The target is a CheW-like domain-containing protein from *Magnetospirillum gryphiswaldense*. CheW-like domains are best known from bacterial chemotaxis, where they help link receptors to a signaling kinase.

Target sequence: MDLTGHGVRMVRFSAGGHAFAVEARHVRAMLTTAPEQARQAEDLLGLALLPGPRRWLVMEADGVPHCIEVAEPVRLQVIDAQDIHLPPPLLAARLTLPALIAIAFDHQGPVLVLDPLSLLVR

The binder is a small protein of 70 residues, with three helices joined by loops.

Starting design: QAFRELRRAIEQLLRERFPDNPEEFREFRRDFLESFRKYRRKRRAKQQGGDPREFFKFMKLLIRLVGAPR

Backbone model:
């Protein structure tokens, strides 16, 4: 799929009261029934678990699927490439979350874009 | 008023995170303020509005994810 000039397909989800996204190409499935083994997004991100409905995403990192429990809402959406920004170099070097690769703005506000390989394999 | 207070608070948090790198702090502040202005203009043009409190919440999380100066 050529994303030039049309935007990037993202799976947007919530964790700890904040909005996150991963590129849709990394997500194999979006489940409504808890799988037997799942990692909680809040634990991976260092966030508090808030009450509310949960969903499960099957994310592929380096060819390996991982089931990740996230908060609703979960949406597949396109974010305009012009609204996706890389962190400045020295900020990127100081991040305590190396999985954060970009900052996006969608119709609901700012969204933190994550790299599943950095998030899940470490 | 309320938004000025929120903006003032976020600038204080940024100063705490970048005390020894004033040029980098100014660049970071400029980039995020410009992104916020673009976001607000885009939302207003689409008649969807824009809530500055969501931007403030986002900035607080981002600052939390930045390691302390060494």

Every structure here is a computed model, and every verdict on binding is read from such models, not from a measurement. Whether any of these designs really binds is unknown.

The starting design has no dependable predicted placement on the target. Its own helices can be described, but not which target residues each side chain meets. Each step below changes a few binder residues and compares the result with the working design, the best version so far. Mutations are carried forward only when they become part of a new working design.

### Step 1: Phe28→Met + Glu54→Ala

Phe28→Met + Glu54→Ala is probably indistinguishable from the working design in predicted binding. The first mutation, in the binder's second helix, swaps an aromatic side chain for a flexible, still hydrophobic one. The second, in the third helix, removes a negative charge. Neither version has a reliable pose, so contacts cannot explain the result. The starting design remains the working design.

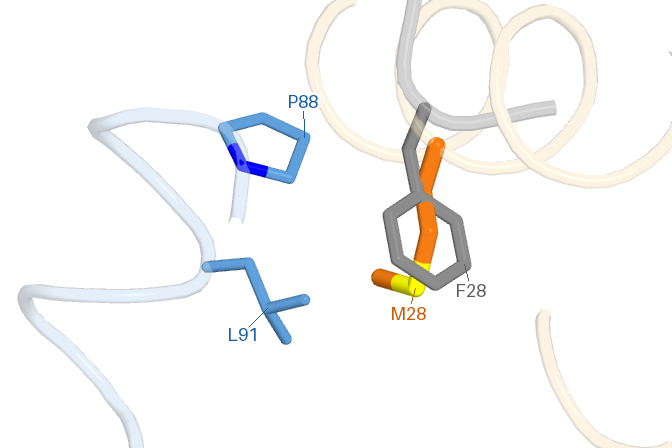
Phe28→Met on the binder, old side chain in gray and new one in orange, near the target's Pro88 and Leu91 in blue. These views use one predicted model apiece and draw its polar contacts as dashes; the text goes by what most predictions agree on, which may be fewer bonds.

### Step 2: Arg43→His + Leu62→Glu

Here Arg43→His + Leu62→Glu is predicted to lower binding. Arg43, in the second helix, gives up a long, positively charged side chain for a smaller ring. Leu62, in the third helix, goes from hydrophobic to negatively charged. A charge is costly to bury, which may matter at position 62, but no trustworthy pose shows what either residue touches. The working design is unchanged.

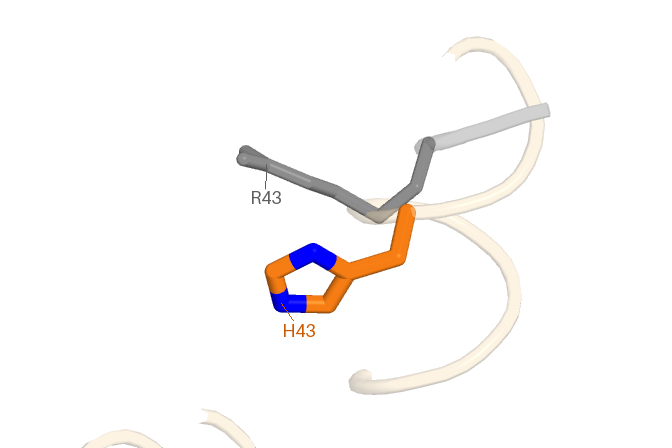
Arg43→His, with the old binder laid onto the new pose; no target residue lies close enough to be drawn.

### Step 3: Asp31→Glu + Phe32→Arg

The predicted binding outcome for Asp31→Glu + Phe32→Arg, with the working design as the point of comparison, is a loss. Both residues sit in the second helix. Asp31→Glu keeps the negative charge and lengthens the side chain, whereas Phe32→Arg replaces an aromatic ring with a positive charge. The second is the more drastic change and so the likelier cause, though the pair is not separated and the poses are too uncertain to settle it. Neither mutation is kept.

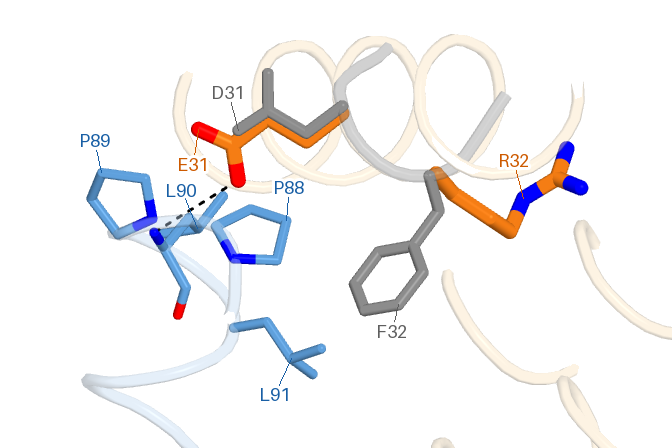
Asp31→Glu and Phe32→Arg, with the old binder laid onto the new pose, near the target's Pro88, Pro89, Leu90 and Leu91.

### Step 4: Glu24→Arg + Lys57→Glu

Glu24→Arg + Lys57→Glu is probably looser than the working design, by prediction. Each mutation reverses a charge: negative to positive at position 24 in the second helix, positive to negative at position 57 in the third. Such reversals can turn attraction into repulsion, but with no settled pose before or after, the partners of these charges cannot be named. The working design stands.

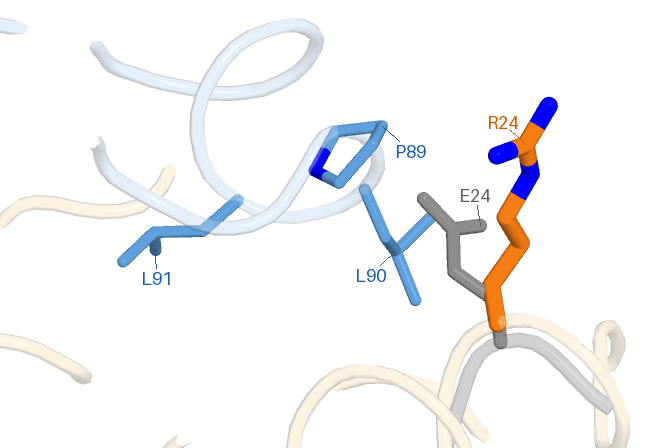
Glu24→Arg near the target's Pro89, Leu90 and Leu91.

### Step 5: Phe18→Leu + Arg64→Thr + Val66→Tyr

Here Phe18→Leu + Arg64→Thr + Val66→Tyr is predicted to lower binding. Phe18, in a loop, loses its aromatic ring. Arg64, in the third helix, loses its charge and much of its length. Val66, in the loop after that helix, becomes a bulky aromatic with a polar hydroxyl. The models give no dependable contacts for any of the three, so the loss cannot be assigned. None is carried forward.

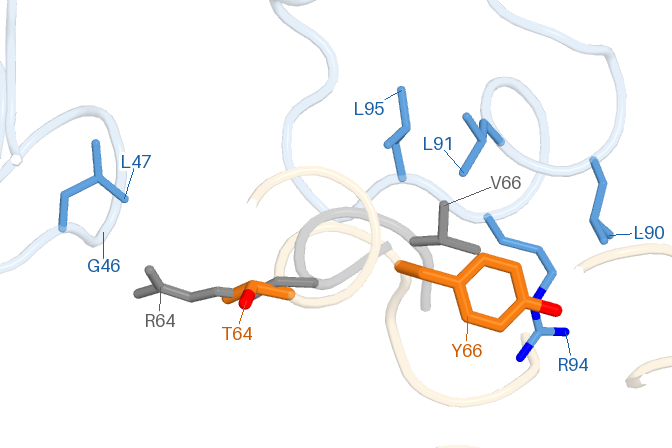
Arg64→Thr and Val66→Tyr near the target's Gly46, Leu47, Leu90, Leu91, Arg94 and Leu95.

### Step 6: Lys38→Ile + Gly67→Arg

The predicted binding outcome for Lys38→Ile + Gly67→Arg, with the working design as the point of comparison, is a gain. Contacts can now be read at both positions. Ile38, in the second helix, rests against the target's His85 and Phe105, a setting where a hydrophobic side chain plausibly suits better than a charged lysine. Arg67, in the final loop, shares a backbone-to-backbone hydrogen bond with the target's Arg94, although the two positive charges lie close together. Which mutation matters more is not shown. Both enter the new working design.

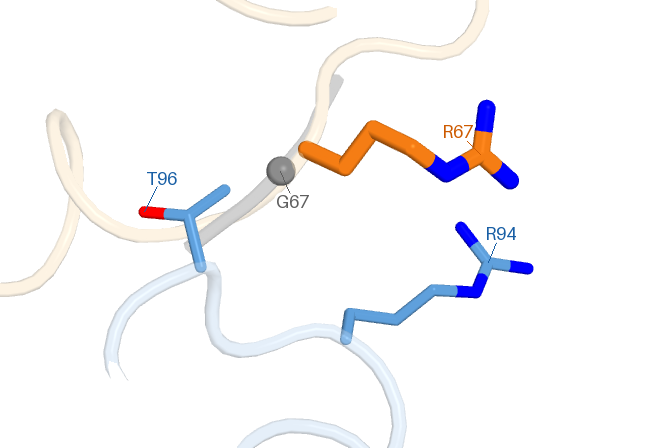
Gly67→Arg near the target's Arg94 and Thr96.

### Step 7: Asp31→Glu + Gln48→Asp

Asp31→Glu + Gln48→Asp is probably tighter than the working design, by prediction. Asp31 already packs against the target's Pro88, and its side chain hydrogen-bonds to the backbone of Leu90 and Leu91. Glu31 keeps those bonds and extends the packing to Pro89 and Leu90, plausibly because it is longer with the same charge. Gln48, in a loop, packs on His107, a contact Asp48 gives up. Elsewhere, the binder's Leu62 gains packing on Leu91, and the Arg67 side chain gains a hydrogen bond to the backbone of Ala93. Both mutations are carried forward.

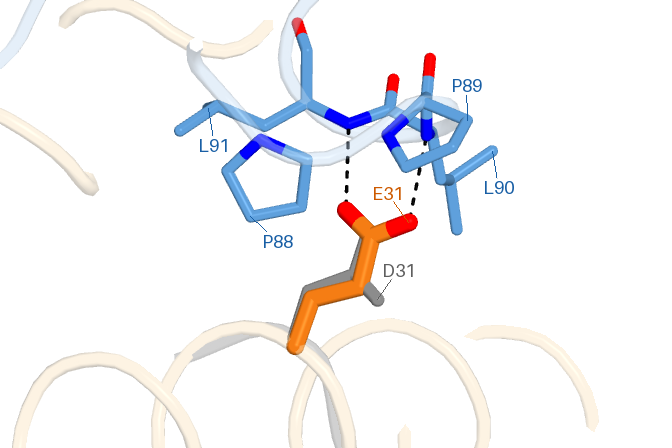
Asp31→Glu near the target's Pro88, Pro89, Leu90 and Leu91.

### Step 8: Phe28→Val + Leu65→Ala

Here Phe28→Val + Leu65→Ala is predicted to lower binding. Phe28 packs against the target's Leu90 and Arg94, while Val28 only grazes Leu90, Leu91 and Arg94. At position 65, at the end of the third helix, the listed contacts survive: backbone hydrogen bonds to Thr96 and packing on Leu97. Both mutations shrink a hydrophobic side chain, which may leave the interface less well filled. Some contacts appear elsewhere, such as Tyr39 on Phe105, but Leu61 loses Leu112 and Leu62 loses Leu91. The working design keeps Phe28 and Leu65.

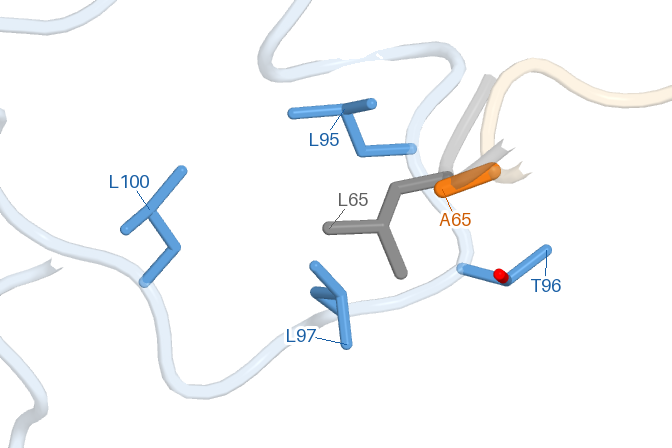
Leu65→Ala near the target's Leu95, Thr96, Leu97 and Leu100.

### Step 9: Tyr39→Ile + Lys46→Arg + Arg67→Tyr

The predicted binding outcome for Tyr39→Ile + Lys46→Arg + Arg67→Tyr, with the working design as the point of comparison, is a large loss. In the second helix, Tyr39 and Lys46 make only light contact with the target's Phe105 and His107. Arg67 does much more: its side chain hydrogen-bonds to the backbone of Ala93 and Leu95, its backbone bonds to Arg94, and it packs on Arg94 and Thr96. The triple mutant has no reliable pose. Arg67 had the most contacts to lose, so its replacement is the leading suspect, not a proven cause. All three are dropped.

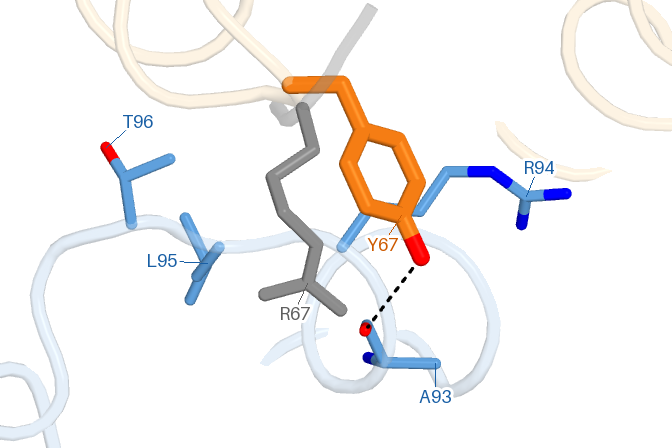
Arg67→Tyr near the target's Ala93, Arg94, Leu95 and Thr96.

### Step 10: Glu31→Lys + Arg64→Leu

Glu31→Lys + Arg64→Leu is probably much looser than the working design, by prediction. Glu31 packs along Pro88, Pro89 and Leu90, and its side chain hydrogen-bonds to the backbone of Leu90 and Leu91. Arg64 makes only slight contact with the target's Gly46, Leu47 and Thr96. With both changed, the confident pose disappears. Reversing the charge at position 31 probably disrupts those hydrogen bonds, though the paired mutation keeps this from being certain. The working design is unchanged.

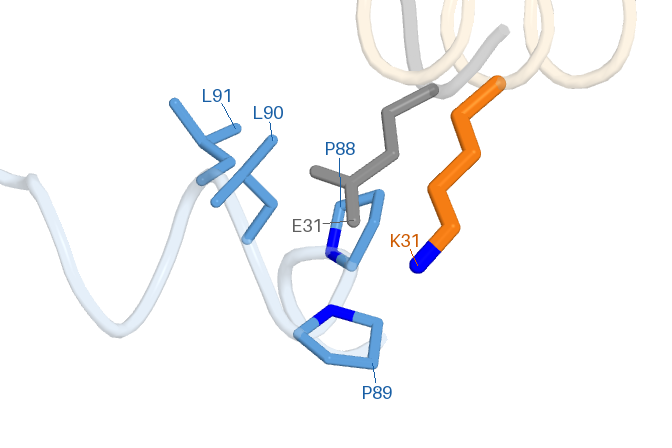
Glu31→Lys, with the variant laid onto the earlier pose, near the target's Pro88, Pro89, Leu90 and Leu91.

### Step 11: Arg64→Ile + Arg67→Tyr

Here Arg64→Ile + Arg67→Tyr is predicted to lower binding greatly. Arg64 is again a light contact near Gly46, Leu47 and Thr96, while Arg67 holds the backbone of the target's Ala93–Leu95 stretch. The double mutant has no dependable pose. Arg67→Tyr also appears in step 9, with the same large predicted loss, so suspicion of it grows. Yet neither step tests it alone, and both arginines remain in the working design.

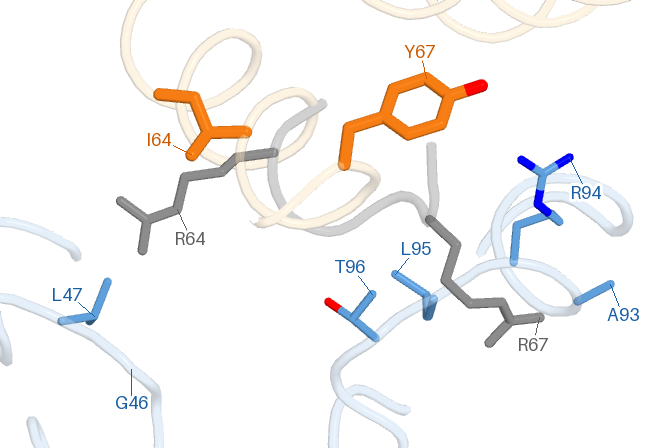
Arg64→Ile and Arg67→Tyr, with the variant laid onto the earlier pose, near the target's Gly46, Leu47, Ala93, Arg94, Leu95 and Thr96.

### Step 12: Phe18→Glu + Phe28→Gln

The predicted binding outcome for Phe18→Glu + Phe28→Gln, with the working design as the point of comparison, is a large loss. Phe18 has no lasting contact with the target, whereas Phe28 packs on Leu90 and Arg94. The confident pose is lost. Polar glutamine is probably a poorer match for Leu90 than an aromatic ring, but Phe18→Glu could also do harm, perhaps within the binder itself. Both phenylalanines stay.

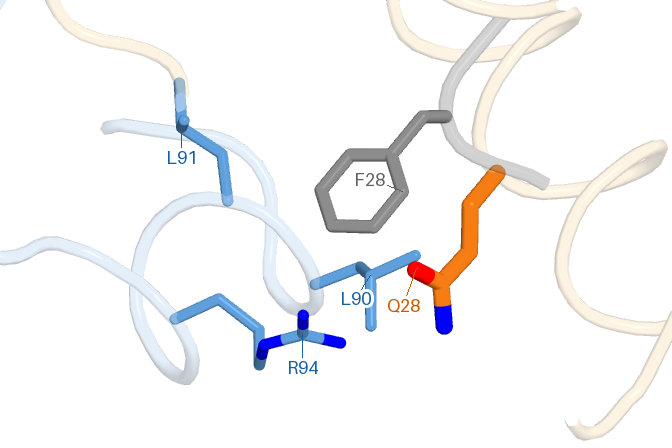
Phe28→Gln, with the variant laid onto the earlier pose, near the target's Leu90, Leu91 and Arg94.

### Step 13: Ser35→Leu + Lys46→Arg

Ser35→Leu + Lys46→Arg is probably much tighter than the working design, by prediction. Ser35, in the second helix, only grazes Phe105; Leu35 packs on Pro88 and Ile103. Lys46 lightly touches His107; Arg46 forms a salt bridge with the target's Asp83, hydrogen-bonds to the backbone of Phe105, and packs on Asp106 and His107. The new side chains plausibly suit their surroundings, one hydrophobic and one positively charged beside an acid. Tyr39 also gains packing on Phe105, and Lys42 a hydrogen bond to the backbone of Gln82, while Leu62 loses Leu91. The two mutations are not separated, and both are carried forward.

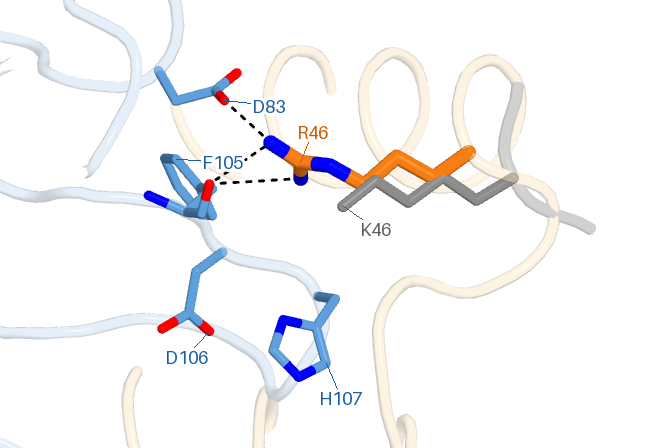
Lys46→Arg near the target's Asp83, Phe105, Asp106 and His107.

### Step 14: Glu24→Val + Leu65→Phe + Ala68→Lys

Here Glu24→Val + Leu65→Phe + Ala68→Lys is predicted to lower binding. Glu24 forms a salt bridge with the target's Arg94, and Val24 has no lasting contact. Phe65 keeps the backbone hydrogen bonds to Thr96 and the packing on Leu97. Ala68 brushes Arg94; Lys68 does not hold even that. Phe28 gains Leu91, but losing the salt bridge is a plausible main cost. The working design stays as it was.

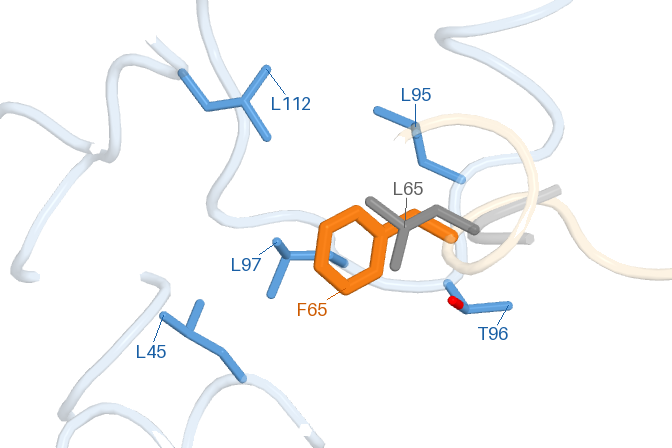
Leu65→Phe near the target's Leu45, Leu95, Thr96, Leu97 and Leu112.

### Step 15: Phe58→Met + Arg67→Trp

The predicted binding outcome for Phe58→Met + Arg67→Trp, with the working design as the point of comparison, is a wash. In the third helix, Met58 packs on the same three target residues as Phe58: Ile103, Pro110 and Leu112. Trp67 loses the side-chain hydrogen bonds to the backbone of Ala93 and Leu95, but gains one to the backbone of Arg94. It also keeps its own backbone bonds to Arg94 and its packing on Arg94 and Thr96. That retained packing may explain the even result. Neither mutation is adopted here.

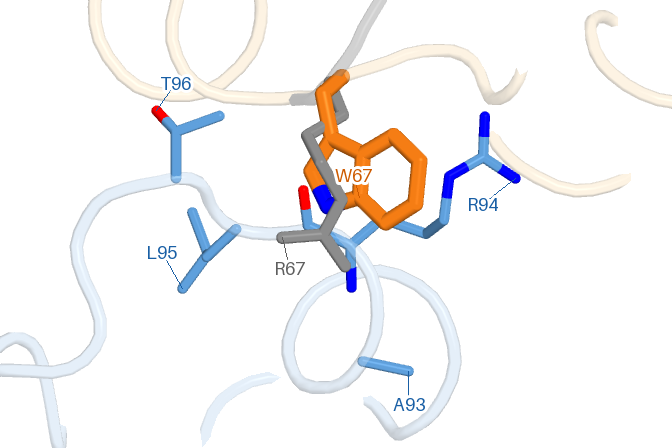
Arg67→Trp near the target's Ala93, Arg94, Leu95 and Thr96.

### Step 16: Lys57→Arg + Phe58→Met + Ala68→Leu

Lys57→Arg + Phe58→Met + Ala68→Leu is probably tighter than the working design, by prediction. Lys57 hydrogen-bonds to the backbone of Gly17 and packs on His18, while Arg57 only skims both. Met58 keeps the packing of Phe58 and adds Val111. Leu68, like Ala68, just brushes Arg94. Elsewhere, Glu54 gains Pro110 and Arg46 loses Asp106. The added hydrophobic contact at Met58 may help, but Phe58→Met came out even in step 15, so the source of the gain stays open. All three are carried forward.

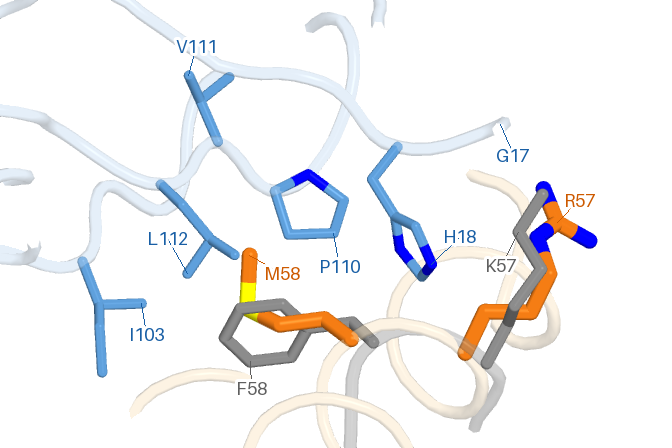
Lys57→Arg and Phe58→Met near the target's Gly17, His18, Ile103, Pro110, Val111 and Leu112.

### Step 17: Ala2→Pro + Glu54→Ala + Leu65→Met

Here Ala2→Pro + Glu54→Ala + Leu65→Met is predicted to keep binding steady. Residue 2, in the first helix, has no lasting target contact in either form. Ala54 still packs on Pro110, and Met65 keeps the bonds to Thr96 and the packing on Leu97. Contacts preserved at the mutated positions fit an even result, although Arg46 loses its hydrogen bond to the Phe105 backbone and its packing on His107, and Met58 loses Val111. The working design is retained.

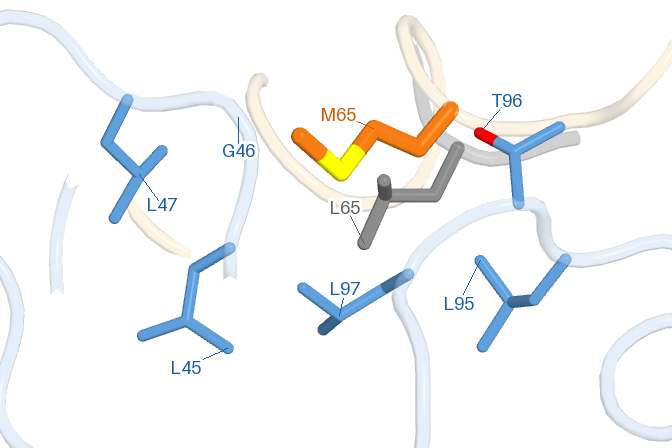
Leu65→Met near the target's Leu45, Gly46, Leu47, Leu95, Thr96 and Leu97.

### Step 18: Glu27→Leu + Arg46→Leu + Glu54→Met

The predicted binding outcome for Glu27→Leu + Arg46→Leu + Glu54→Met, with the working design as the point of comparison, is a wash. Glu27 only grazes Leu90, whereas Leu27 packs on it. Leu46 gives up the salt bridge with Asp83 and the bond to the Phe105 backbone, but packs on Asp106 and His107. Met54 touches Gly17 and Pro110 only lightly. Hydrophobic contact gained at position 27 may offset polar contact lost at 46. Arg57 also gains His18, and Met58 loses Val111. These mutations are not adopted.

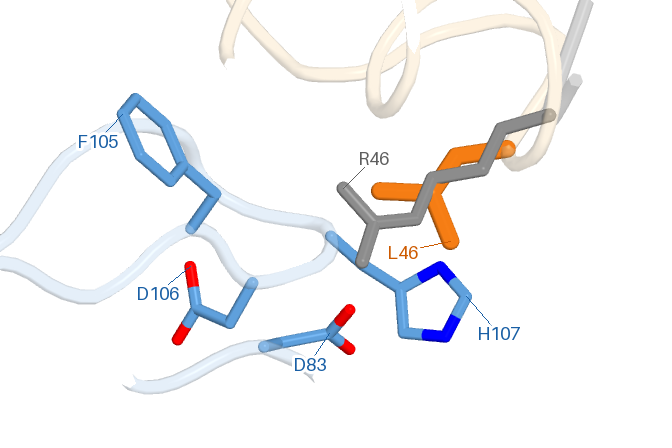
Arg46→Leu near the target's Asp83, Phe105, Asp106 and His107.

### The final design

The best design overall is the one from step 16. It is predicted to bind far better than the starting design, and its modelled interface is confident.

Final design: QAFRELRRAIEQLLRERFPDNPEEFREFRREFLELFRIYRRKRRARQDGGDPREFFRMMKLLIRLVRLPR

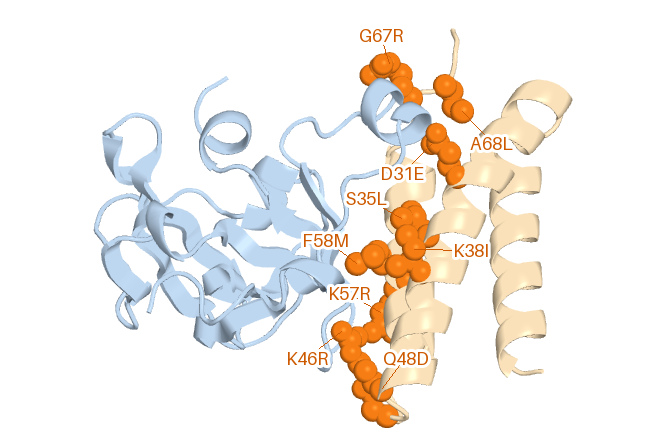
The whole final complex, target in pale blue and binder in pale orange, with side chains that differ from the start shown as orange spheres.

### What this target wants from a binder

The predictions favor a binder that lays its second and third helices, and the loop that follows them, across a largely hydrophobic surface with a few charged and backbone sites at its edges.

Along the second helix, positions 28, 35 and 38 favor hydrophobic side chains, facing Leu90, Pro88 with Ile103, and His85 with Phe105. Shrinking Phe28 or making it polar accompanies predicted losses, though always alongside another mutation. Position 31 favors a negative charge with glutamate's length; lysine there accompanies a large predicted loss. Glu24 suits Arg94, and Arg46 suits Asp83, but the even result with Leu46 suggests that the second salt bridge can be replaced.

On the third helix, position 58 takes either phenylalanine or methionine against Ile103, Pro110 and Leu112. Position 65 bonds to Thr96 through its backbone, so its side chain looks more negotiable, with methionine holding even. In the final loop, position 67 favors arginine, tolerates tryptophan, and fares badly in both combinations containing tyrosine.

The changes to treat with most caution are charge reversals at contact positions and polar or undersized replacements for buried hydrophobic side chains. Because every step combined mutations, these remain patterns in predictions, best tested one mutation at a time.